The target here is a TrkA family potassium uptake protein from Haloplanus, and the binder is a minibinder of 66 residues. Both the structures and the outcomes below are computed, by predicting each complex and judging its interface; none of it is measured in a lab.

Target sequence: MKIRSLRRSTDETTDDGSGVDFCVLGGGPVAAAIARSLHADGHLVTAVDEGSDGAADHRVVRGDPTDLQQLAAADIGDGSTVIVATPRDERNLLLAQLVRTHFGVADVVVRVNDPDRHDVVAAAGHDPFCVSTALSTALVDELTRPVRENA
Starting binder sequence: NSYEELMDELIALVTKEGFDLIFEAKEKGDEARKEELINILIDIVAQVKGQEKADEVLEELKKKLN

Computed backbone of the complex, before any changes:
Amino acid sequence: MKIRSLRRSTDETTDDGSGVDFCVLGGGPVAAAIARSLHADGHLVTAVDEGSDGAADHRVVRGDPTDLQQLAAADIGDGSTVIVATPRDERNLLLAQLVRTHFGVADVVVRVNDPDRHDVVAAAGHDPFCVSTALSTALVDELTRPVRENA
Amino acid sequence: NSYEELMDELIALVTKEGFDLIFEAKEKGDEARKEELINILIDIVAQVKGQEKADEVLEELKKKLN
């Protein structure tokens, strides 16, 4: 039996109708960290994750994100940003297209695992985010920050 | 041509993943999901590799679905 709506018990008065602020598709530590950080910043977040049943302060829909029934349970609305964050670039491209086709979302941000694929994902009309480039840039900036830190 | 090679490799992986999902939907008898996944896959191929390649992928898929 699928979960129908995560807001059912909280919507007995006025429903704002806009859906979640962010929906994070995929499992694993990168996706979980993104969802956790957005929730900690005060955003309304749903994650769609096949494998994790760990404790989370944000909402989790358990299931395969390529299944439209699972996405329908995620409370994605016109103002939502969807973050496609699986560790497989080919799956992320399919998910991004699926979401854009079936939901009138504000934005779709697509995790790219192989930095050489960034431009191909952009050519497909999506907003790519390369995890390895972001991580390496952040680490190098941290390791070489003495000049900026002392300013 | 490194960019074209990368594009070909990714589209081949996307096509394989798409076919797997489409056949799974067919085996479950979920015709609506099958048709939607076909449209999604073909749209991606058309956007990235052009309509001629998308038509080739669609014909290959139709043969395998029969």
């Amino acid at each position: 039996m699928k979960i129908r709506s995560l807001r059912r018990s909280t919507d007995e008065t006025t429903d704002d109708g806009s859906g979640v602020d962010f929906c994070v598709l995929g499992g694993g530590p990168v996706a979980a960290a993104i969802a956790r950080s957005l929730h900690a910043d005060g955003h309304l977040v749903t994650a769609v994750d096949e494998g994790s049943d760990g404790a989370a302060d944000h909402r989790v829909v358990r299931g395969d994100p390529t299944d439209l029934q699972q996405l329908a349970a995620a409370d994605i609305g016109d103002g939502s940003t969807v973050i496609v964050a699986t560790p497989r670039d080919e799956r992320n491209l399919l998910l991004a297209q699926l979401v854009r086709t079936h939901f009138g979302v504000a934005d779709v941000v697509v995790r790219v695992n192989d930095p050489d694929r960034h431009d191909v994902v952009a050519a497909a009309g999506h907003d790519p985010f390369c995890v390895s480039t972001a991580l390496s840039t952040a680490l190098v900036d941290e390791l070489t920050r003495p000049v900026r830190e002392n300013a | 041509n490194s960019y074209e090679e990368l594009m070909d490799e990714l589209i081949a992986l996307v096509t394989k993943e798409g076919f797997d999902l489409i056949f799974e939907a067919k085996e479950k008898g979920d015709e609506a999901r099958k048709e939607e996944l076909i449209n999604i896959l073909i749209d991606i191929v058309a956007q990235v590799k052009g309509q001629e390649k998308a038509d080739e992928v669609l014909e290959e898929l139709k043969k395998k679905l029969n």

The starting design lays its first two helices against the target, while its third makes no direct contact. On helix 1, the binder's Y3, L6, M7 and L10 sit near target residues D116 to V120, and L10, L13 and V14 reach E90 and its neighbors L93 and L94. E17 forms salt bridges with target R88 and R91, though it also sits close to the like-charged E90, and L21 rests on T66. On helix 2, R33 hydrogen-bonds to T66, E36 to H102, and I40, I44 and V48 cover a mostly greasy stretch from L93 to A124. Each candidate below changes the best design so far, and its mutations are carried forward only if it becomes the new best.

Q: If we swap in the T15S + G18A + K62L variant, is the binder predicted to hold onto the target any differently?

A: Yes, it is predicted to hold on better, so all three mutations are carried forward. G18 only grazes target L94, whereas A18 rests against it, perhaps because alanine's extra methyl gives the leucine something to touch. Positions 15 and 62 have no steady target contact before or after, and L10 loses its touch on E90. The three mutations arrive together, so none earns the credit alone.

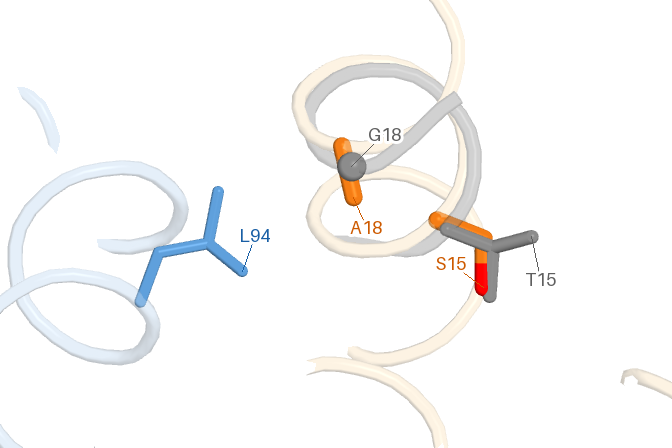
T15S and G18A in close-up near target L94, with old side chains in gray, new ones in orange and the target in blue. Throughout, dashed lines are the polar contacts of just the one model drawn; only those that persist from model to model count as bonds in the text.

Q: Before I put A18G + K26Y + Q47I on the order sheet, tell me: is it predicted to hurt binding to the target?

A: Yes, predicted binding suffers badly, and the best design so far stays. G18 gives up the contact with L94 and only brushes L93 and V120. I47 leaves A124 for T101 and H102, and position 26 touches nothing steady either way. Losing alanine's methyl may cost some contact, but the whole pose differs, so the blame can't be pinned on one mutation.

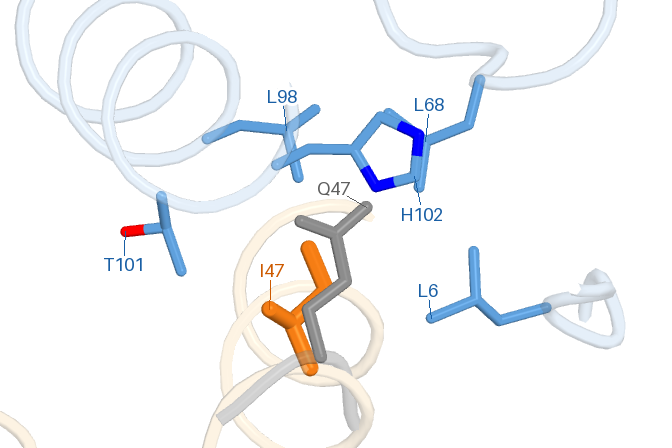
Q47I, with the old binder laid onto the new pose, near target L6, L68, L98, T101 and H102.

Q: If you can, please tell me: with the L10V + I42L + Q47N variant, is the binder predicted to become less sticky toward the target?

A: No, it is predicted to become far stickier, and all three mutations are carried forward. N47 keeps Q47's contact with A124 and adds a hydrogen bond to that residue's backbone, a plausible source of the gain. V10 keeps R117 and V120 but lets go of L93, while L13 and V14 lose E90. Position 42 has no steady target contact. Nothing here separates the three mutations.

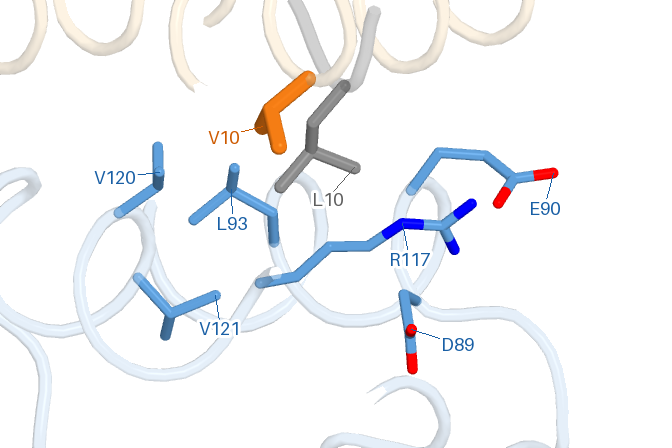
L10V in close-up, with target D89, E90, L93, R117, V120 and V121.

Q: Is the V14W + R33S + I44N variant predicted to be a stronger binder than the best design so far?

A: No, it is predicted to be far weaker, and it is dropped. In the best design so far, V14 and I44 both rest on L93 and L94, with I44 also on Q97, while R33 makes a salt bridge with D64 and hydrogen bonds to T66, including its backbone. The variant isn't placed with confidence, so its new contacts can't be read. One likely factor is that serine has no charge to offer D64.

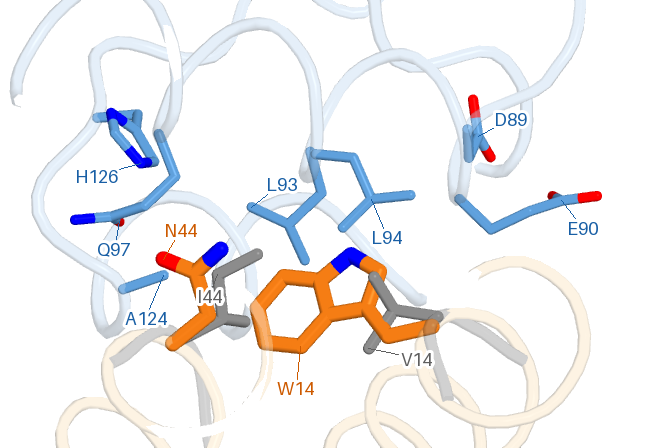
V14W and I44N, laid onto the earlier design's pose, near target D89, E90, L93, L94, Q97, A124 and H126.

Q: Put L6S + E17L + E36G into the best design so far: is the binder predicted to hold onto the target any differently?

A: Yes, it is predicted to lose much of its hold, and the mutations are not kept. L17 still touches E90, R91 and L94, but the salt bridges to R88 and R91 are gone, as expected when an uncharged leucine replaces glutamate. S6 loses D116, and G36 loses L68 and its hydrogen bond to H102. The pose also shifts, with Y3 leaving D119 and V120, so the damage is shared.

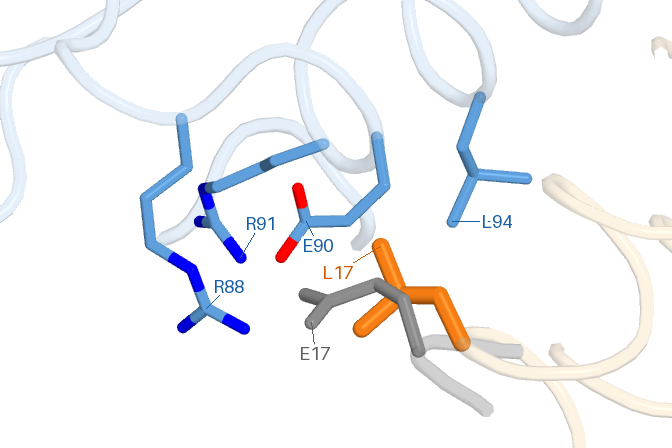
E17L in close-up, with target R88, E90, R91 and L94.

Q: Before A18D + L21P + E36R goes on the order sheet, is it predicted to hurt binding to the target?

A: Yes, predicted binding suffers badly, and the best design so far is unchanged. There, A18 rests on L94, L21 on T66, and E36 touches L68 and hydrogen-bonds to H102. The model can't settle on a placement for the variant, so what replaces those contacts is unknown. A charged aspartate facing greasy L94 is one plausible problem among three mutations.

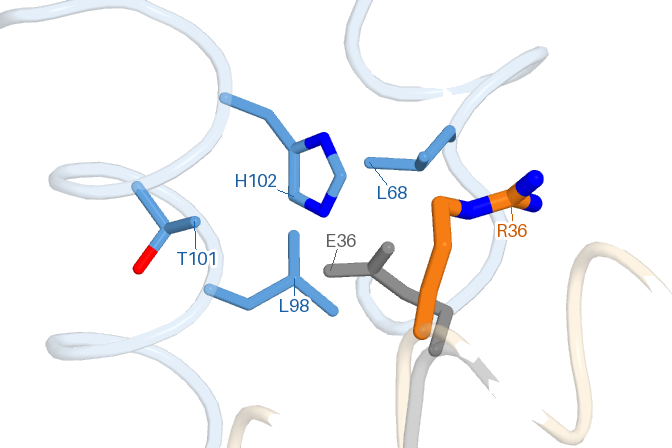
E36R in close-up, with target L68, L98, T101 and H102.

Q: Tell me, if you can: with the L13V + L21F + N47S variant, is the binder predicted to become less sticky toward the target?

A: Yes, it is predicted to be much less sticky, so nothing is carried forward. F21 keeps T66 and adds R91 and L94, and V13 meets E90 more firmly than L13 does. Yet S47 loses both the packing on A124 and the hydrogen bond to its backbone, perhaps because serine is shorter than asparagine. The pose shifts too, with Y3 losing D119 and V120 and E36 losing its packing on H102.

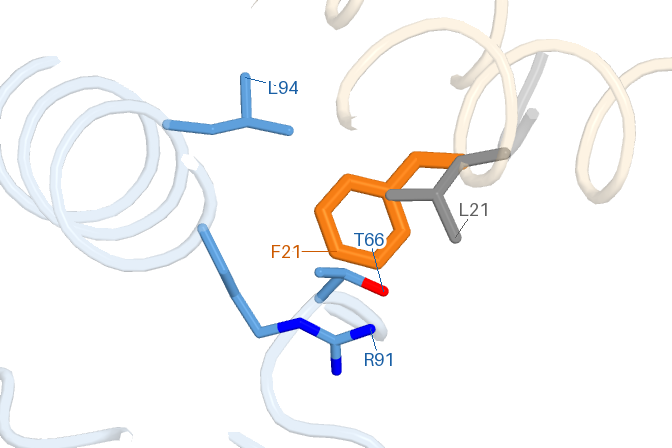
L21F in close-up, with target T66, R91 and L94.

Q: Is the V14I + A32E + N47E variant predicted to bind more strongly than the best design so far?

A: No, the two are predicted to be about equivalent, so the best design so far stays in place. I14 keeps L93 and L94 and adds Q97, as a slightly larger greasy side chain might. E47 trades its A124 contacts for a hydrogen bond to T101, and position 32 touches nothing steady. The pose shifts: Y3 moves from D119 and V120 to A123, and L6 from D116 to D119 and V120.

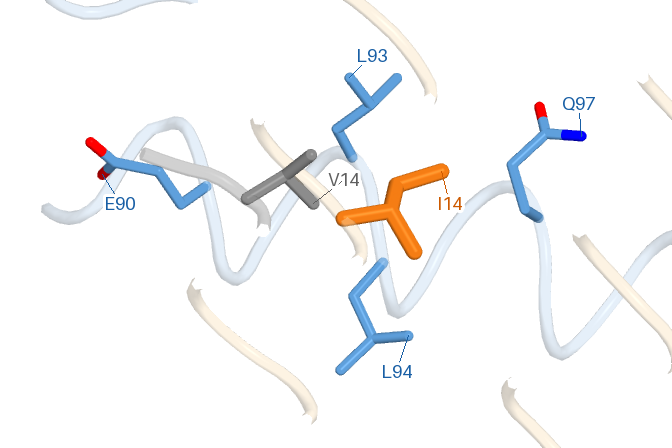
V14I in close-up, with target E90, L93, L94 and Q97.

Q: If Y3L + A18E + V48L goes in, is the binder predicted to hold onto the target any differently?

A: Yes, it is predicted to lose most of its advantage, and the mutations are dropped. Until now Y3 covers D119 and V120, A18 meets L94, and V48 rests on V120 and A124. The variant's position is too uncertain to show what happens to them. Placing glutamate's charge against L94 may be part of the trouble, but the three mutations can't be told apart.

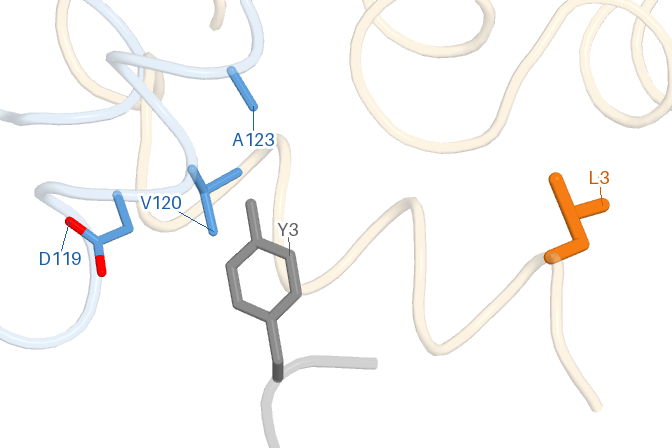
Y3L, laid onto the earlier design's pose, near target D119, V120 and A123.

Q: Before I order L6K + I40M + N66Q, tell me: is it predicted to hurt binding to the target?

A: No, it is predicted to be essentially neutral, and the best design so far stays. K6 leaves D116 for D119, V120 and A123. M40 keeps L98, swapping Q97 and T101 for H102; methionine is still greasy, which may be why the change is tolerated. Position 66 has no steady contact. In the shifted pose, Y3 and M7 move onto A123, and E9 picks up V120.

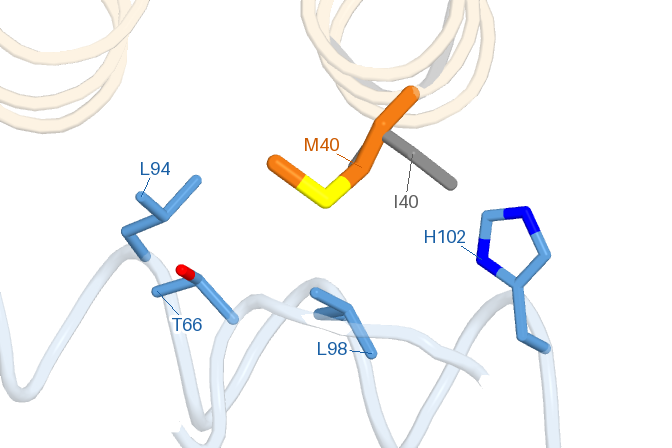
I40M, with the old binder laid onto the new pose, near target T66, L94, L98 and H102.

Q: With the L21F + R33H + I40G variant, is the binder predicted to become less sticky toward the target?

A: Yes, it is predicted to be far less sticky, and it goes no further. H33 loses the salt bridge with D64 and both hydrogen bonds to T66, leaving faint touches on T66 and D67. G40, with almost no side chain to offer, only skims Q97 and L98. F21 keeps T66 and gains L94, but that does not make up the difference. Y3 and L6 also lose their contacts with D119, V120 and D116.

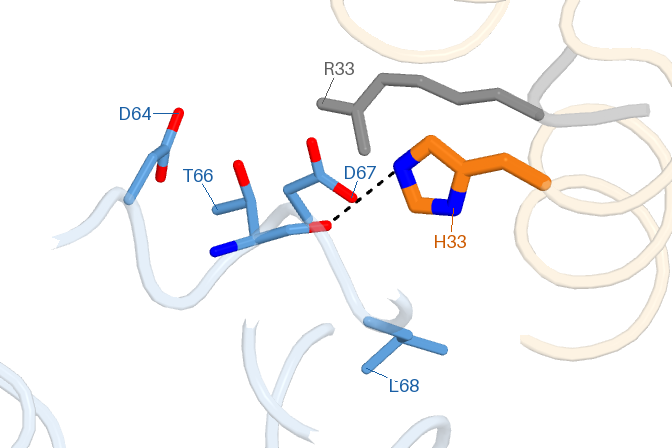
R33H in close-up, with target D64, T66, D67 and L68.

Q: Is the L6K + V14K + E36W variant predicted to be a stronger binder than the best design so far?

A: No, it is predicted to be far weaker, and it is set aside. The contacts at stake are L6 on D116, V14 on L93 and L94, and E36 on L68 and H102. The prediction gives no dependable view of the new ones. L6K also appears in a candidate that comes out neutral, so suspicion falls more on the other two; lysine's charge beside two leucines is a reasonable suspect.

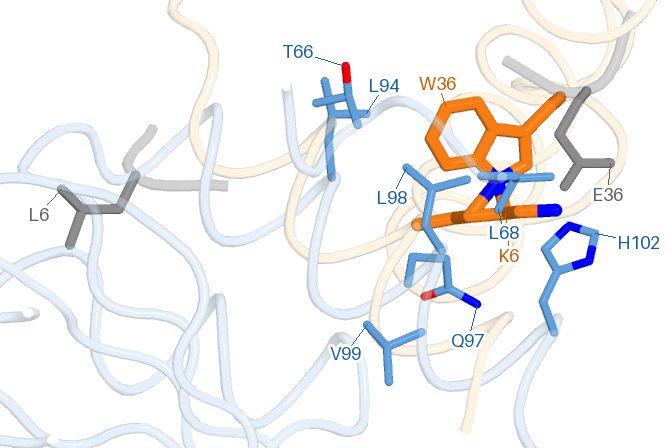
L6K and E36W, laid onto the earlier design's pose, near target T66, L68, L94, Q97, L98, V99 and H102.

Q: Suppose we swap in L21K + R33K + I40E: is the binder predicted to hold onto the target any differently?

A: Yes, it is predicted to lose its hold by a wide margin, so the best design so far remains. It has L21 on T66, R33 bound to D64 and T66, and I40 against Q97, L98 and T101. The variant has no trustworthy placement to compare with that. Glutamate's charge where isoleucine meets L98 is a likely burden, though not an isolated one.

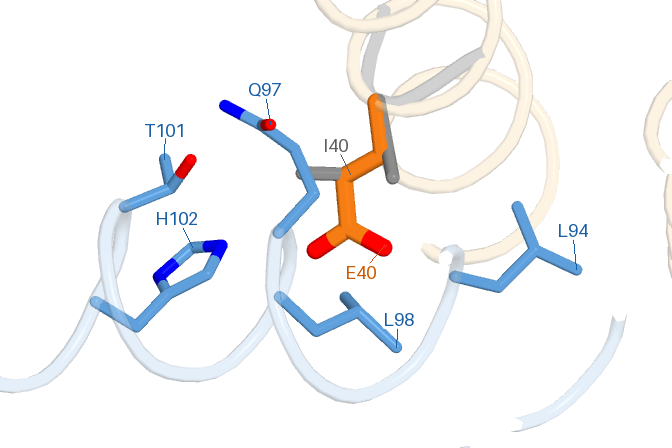
I40E, laid onto the earlier design's pose, near target L94, Q97, L98, T101 and H102.

Q: Does E17Q + A18L + D43P look likely to hurt predicted binding to the target?

A: Yes, predicted binding suffers heavily, and none of the three is kept. E17 holds R88 and R91 through salt bridges, A18 sits on L94, and D43 touches Q97. The new contacts can't be read, because the variant is not confidently placed. Glutamine is close to glutamate in size but uncharged, so losing the pairing with the arginines may contribute.

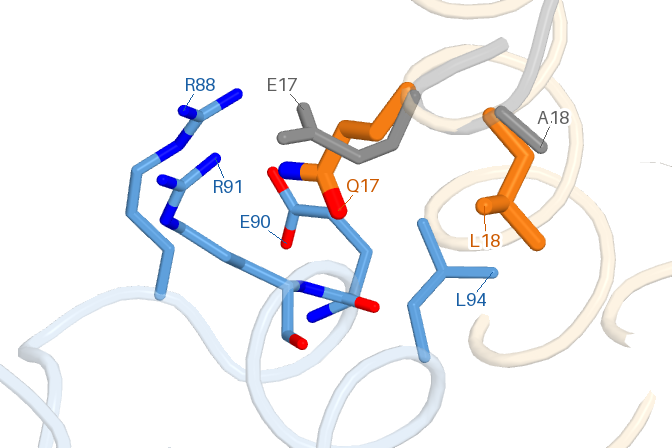
E17Q and A18L, laid onto the earlier design's pose, near target R88, E90, R91 and L94.

Q: If you can say, is the binder predicted to become less sticky toward the target with the Y3L + V10E + E36R variant?

A: Yes, it is predicted to be much less sticky, and it is not carried forward. L3 loses D119 and V120 altogether. E10 keeps V120 but loses R117, and a charged side chain is probably a poor partner for that valine. R36 still touches L68 and H102, without the hydrogen bond. L6 and M7 also lose D116 and V120, while small gains by V14 on E90 and V48 on A123 don't compensate.

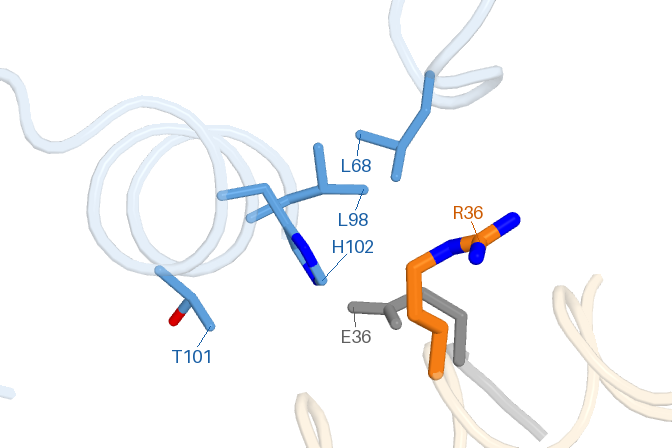
E36R in close-up, with target L68, L98, T101 and H102.

Q: Is the L13T + A18Y + E36S variant predicted to bind more strongly than the best design so far?

A: No, it is predicted to be far weaker, and the best design so far holds its place. L13 has only faint touches on E90 and R117 to lose, but A18 rests on L94, and E36 both packs against and hydrogen-bonds to H102. The variant's placement is unreliable, so its contacts stay unknown. Tyrosine is much bulkier than alanine and may crowd L94.

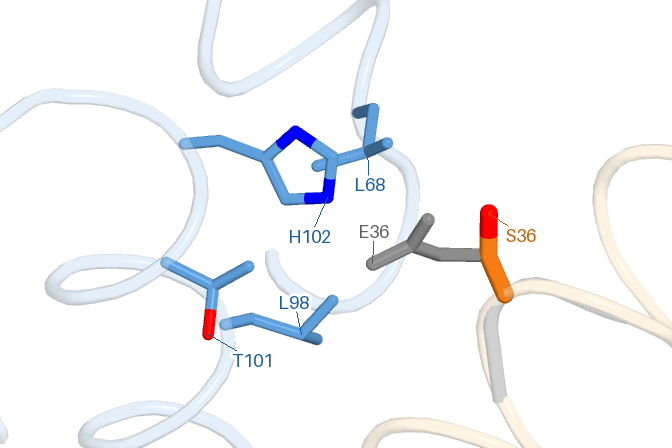
E36S, laid onto the earlier design's pose, near target L68, L98, T101 and H102.

Q: With L6K + V10L + N47E swapped in, is the binder predicted to hold onto the target any differently?

A: Not really; it is predicted to hold about as well as before, so it does not replace the best design so far. L10 keeps V120, loses R117 and gains L93 and Q97, which fits one greasy side chain standing in for another. K6 moves from D116 to D119, V120 and A123, and E47 swaps A124 for a hydrogen bond to T101. The pose shifts, and Y3 loses D119 and V120 while M7 moves to A123 and A124.

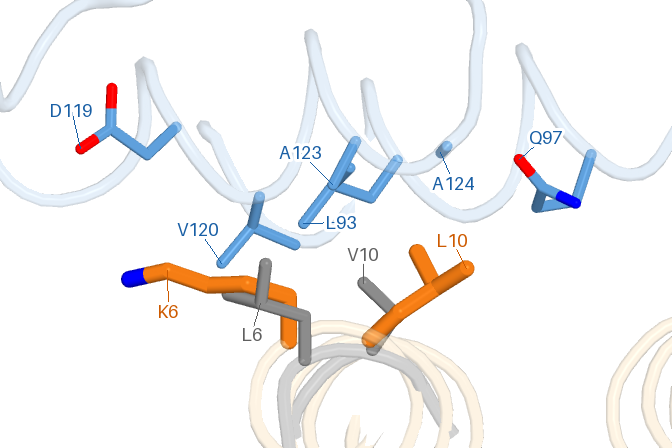
L6K and V10L, with the old binder laid onto the new pose, near target L93, Q97, D119, V120, A123 and A124.

Q: Before Y3F + S15V + K64G goes on the order sheet, tell me: is it predicted to hurt binding to the target?

A: No, it is predicted to be essentially neutral, and the best design so far stands. F3 moves from D119 and V120 to A123; it keeps an aromatic ring, which may be enough here. Positions 15 and 64 have no steady target contact. As the pose shifts, L6 trades D116 for D119, V120 and A123, while M7 loses V120 and V10 loses R117.

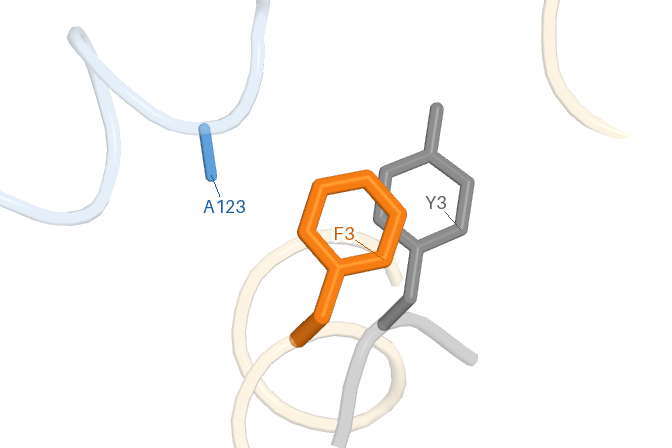
Y3F, with the old binder laid onto the new pose, near target A123.

Q: And with the M7T + R33K + E36P variant, is the binder predicted to become less sticky toward the target?

A: Yes, it is predicted to be far less sticky, and it is rejected. K33 keeps the salt bridge with D64 and a hydrogen bond to T66, but not the one to T66's backbone. T7 loses V120, perhaps because threonine is smaller and more polar than methionine. P36 barely reaches L68 and loses H102. Elsewhere N47 lets go of A124 and I40 of T101, so the loss is spread widely.

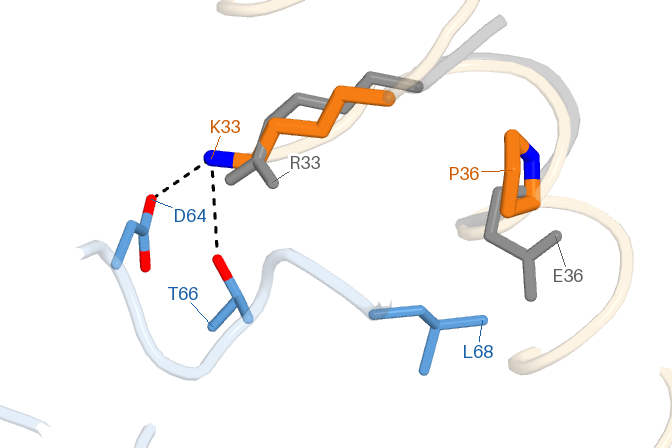
R33K and E36P, with the old binder laid onto the new pose, near target D64, T66 and L68.

The overall best is therefore the design that adds L10V + I42L + Q47N to T15S + G18A + K62L. It is predicted to bind far better than the starting design, with a confidently placed interface.

Final binder sequence: NSYEELMDEVIALVSKEAFDLIFEAKEKGDEARKEELINILLDIVANVKGQEKADEVLEELLKKLN

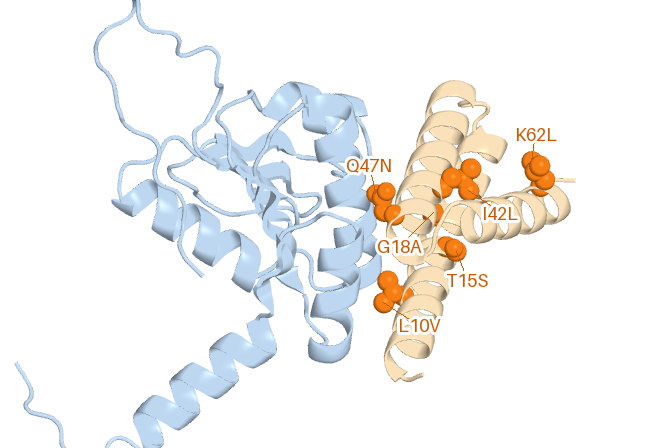
The whole final complex, with the target in pale blue, the binder in pale orange and the side chains that differ from the start as orange spheres.

What does this target want from a binder? The predictions favor greasy side chains where the binder meets L93, L94, L98 and V120. At position 14, valine or isoleucine serves, and at position 10, valine or leucine; at position 40, isoleucine or methionine does. Charged replacements at all three appear only in candidates that fare far worse. I44 and V48 look worth keeping, on thinner evidence.

Position 18 seems to want something small: alanine is in the best design, while glycine, leucine, tyrosine and the acids all sit in losing sets. Position 3 favors an aromatic ring, and position 6 accepts leucine or lysine.

The polar anchors deserve the most care. The predictions favor glutamate at 17 for R88 and R91, arginine at 33 for D64 and T66, and glutamate at 36 for H102; every replacement tried at these three comes with a large predicted loss. At position 47, asparagine reaches the backbone of A124, and glutamate, which turns to T101, appears only in neutral sets.

Avoid adding contact for its own sake: phenylalanine at 21 touches more of the target, yet both sets containing it do far worse. Since mutations always arrive in threes, read these as leanings, not proof about any single residue.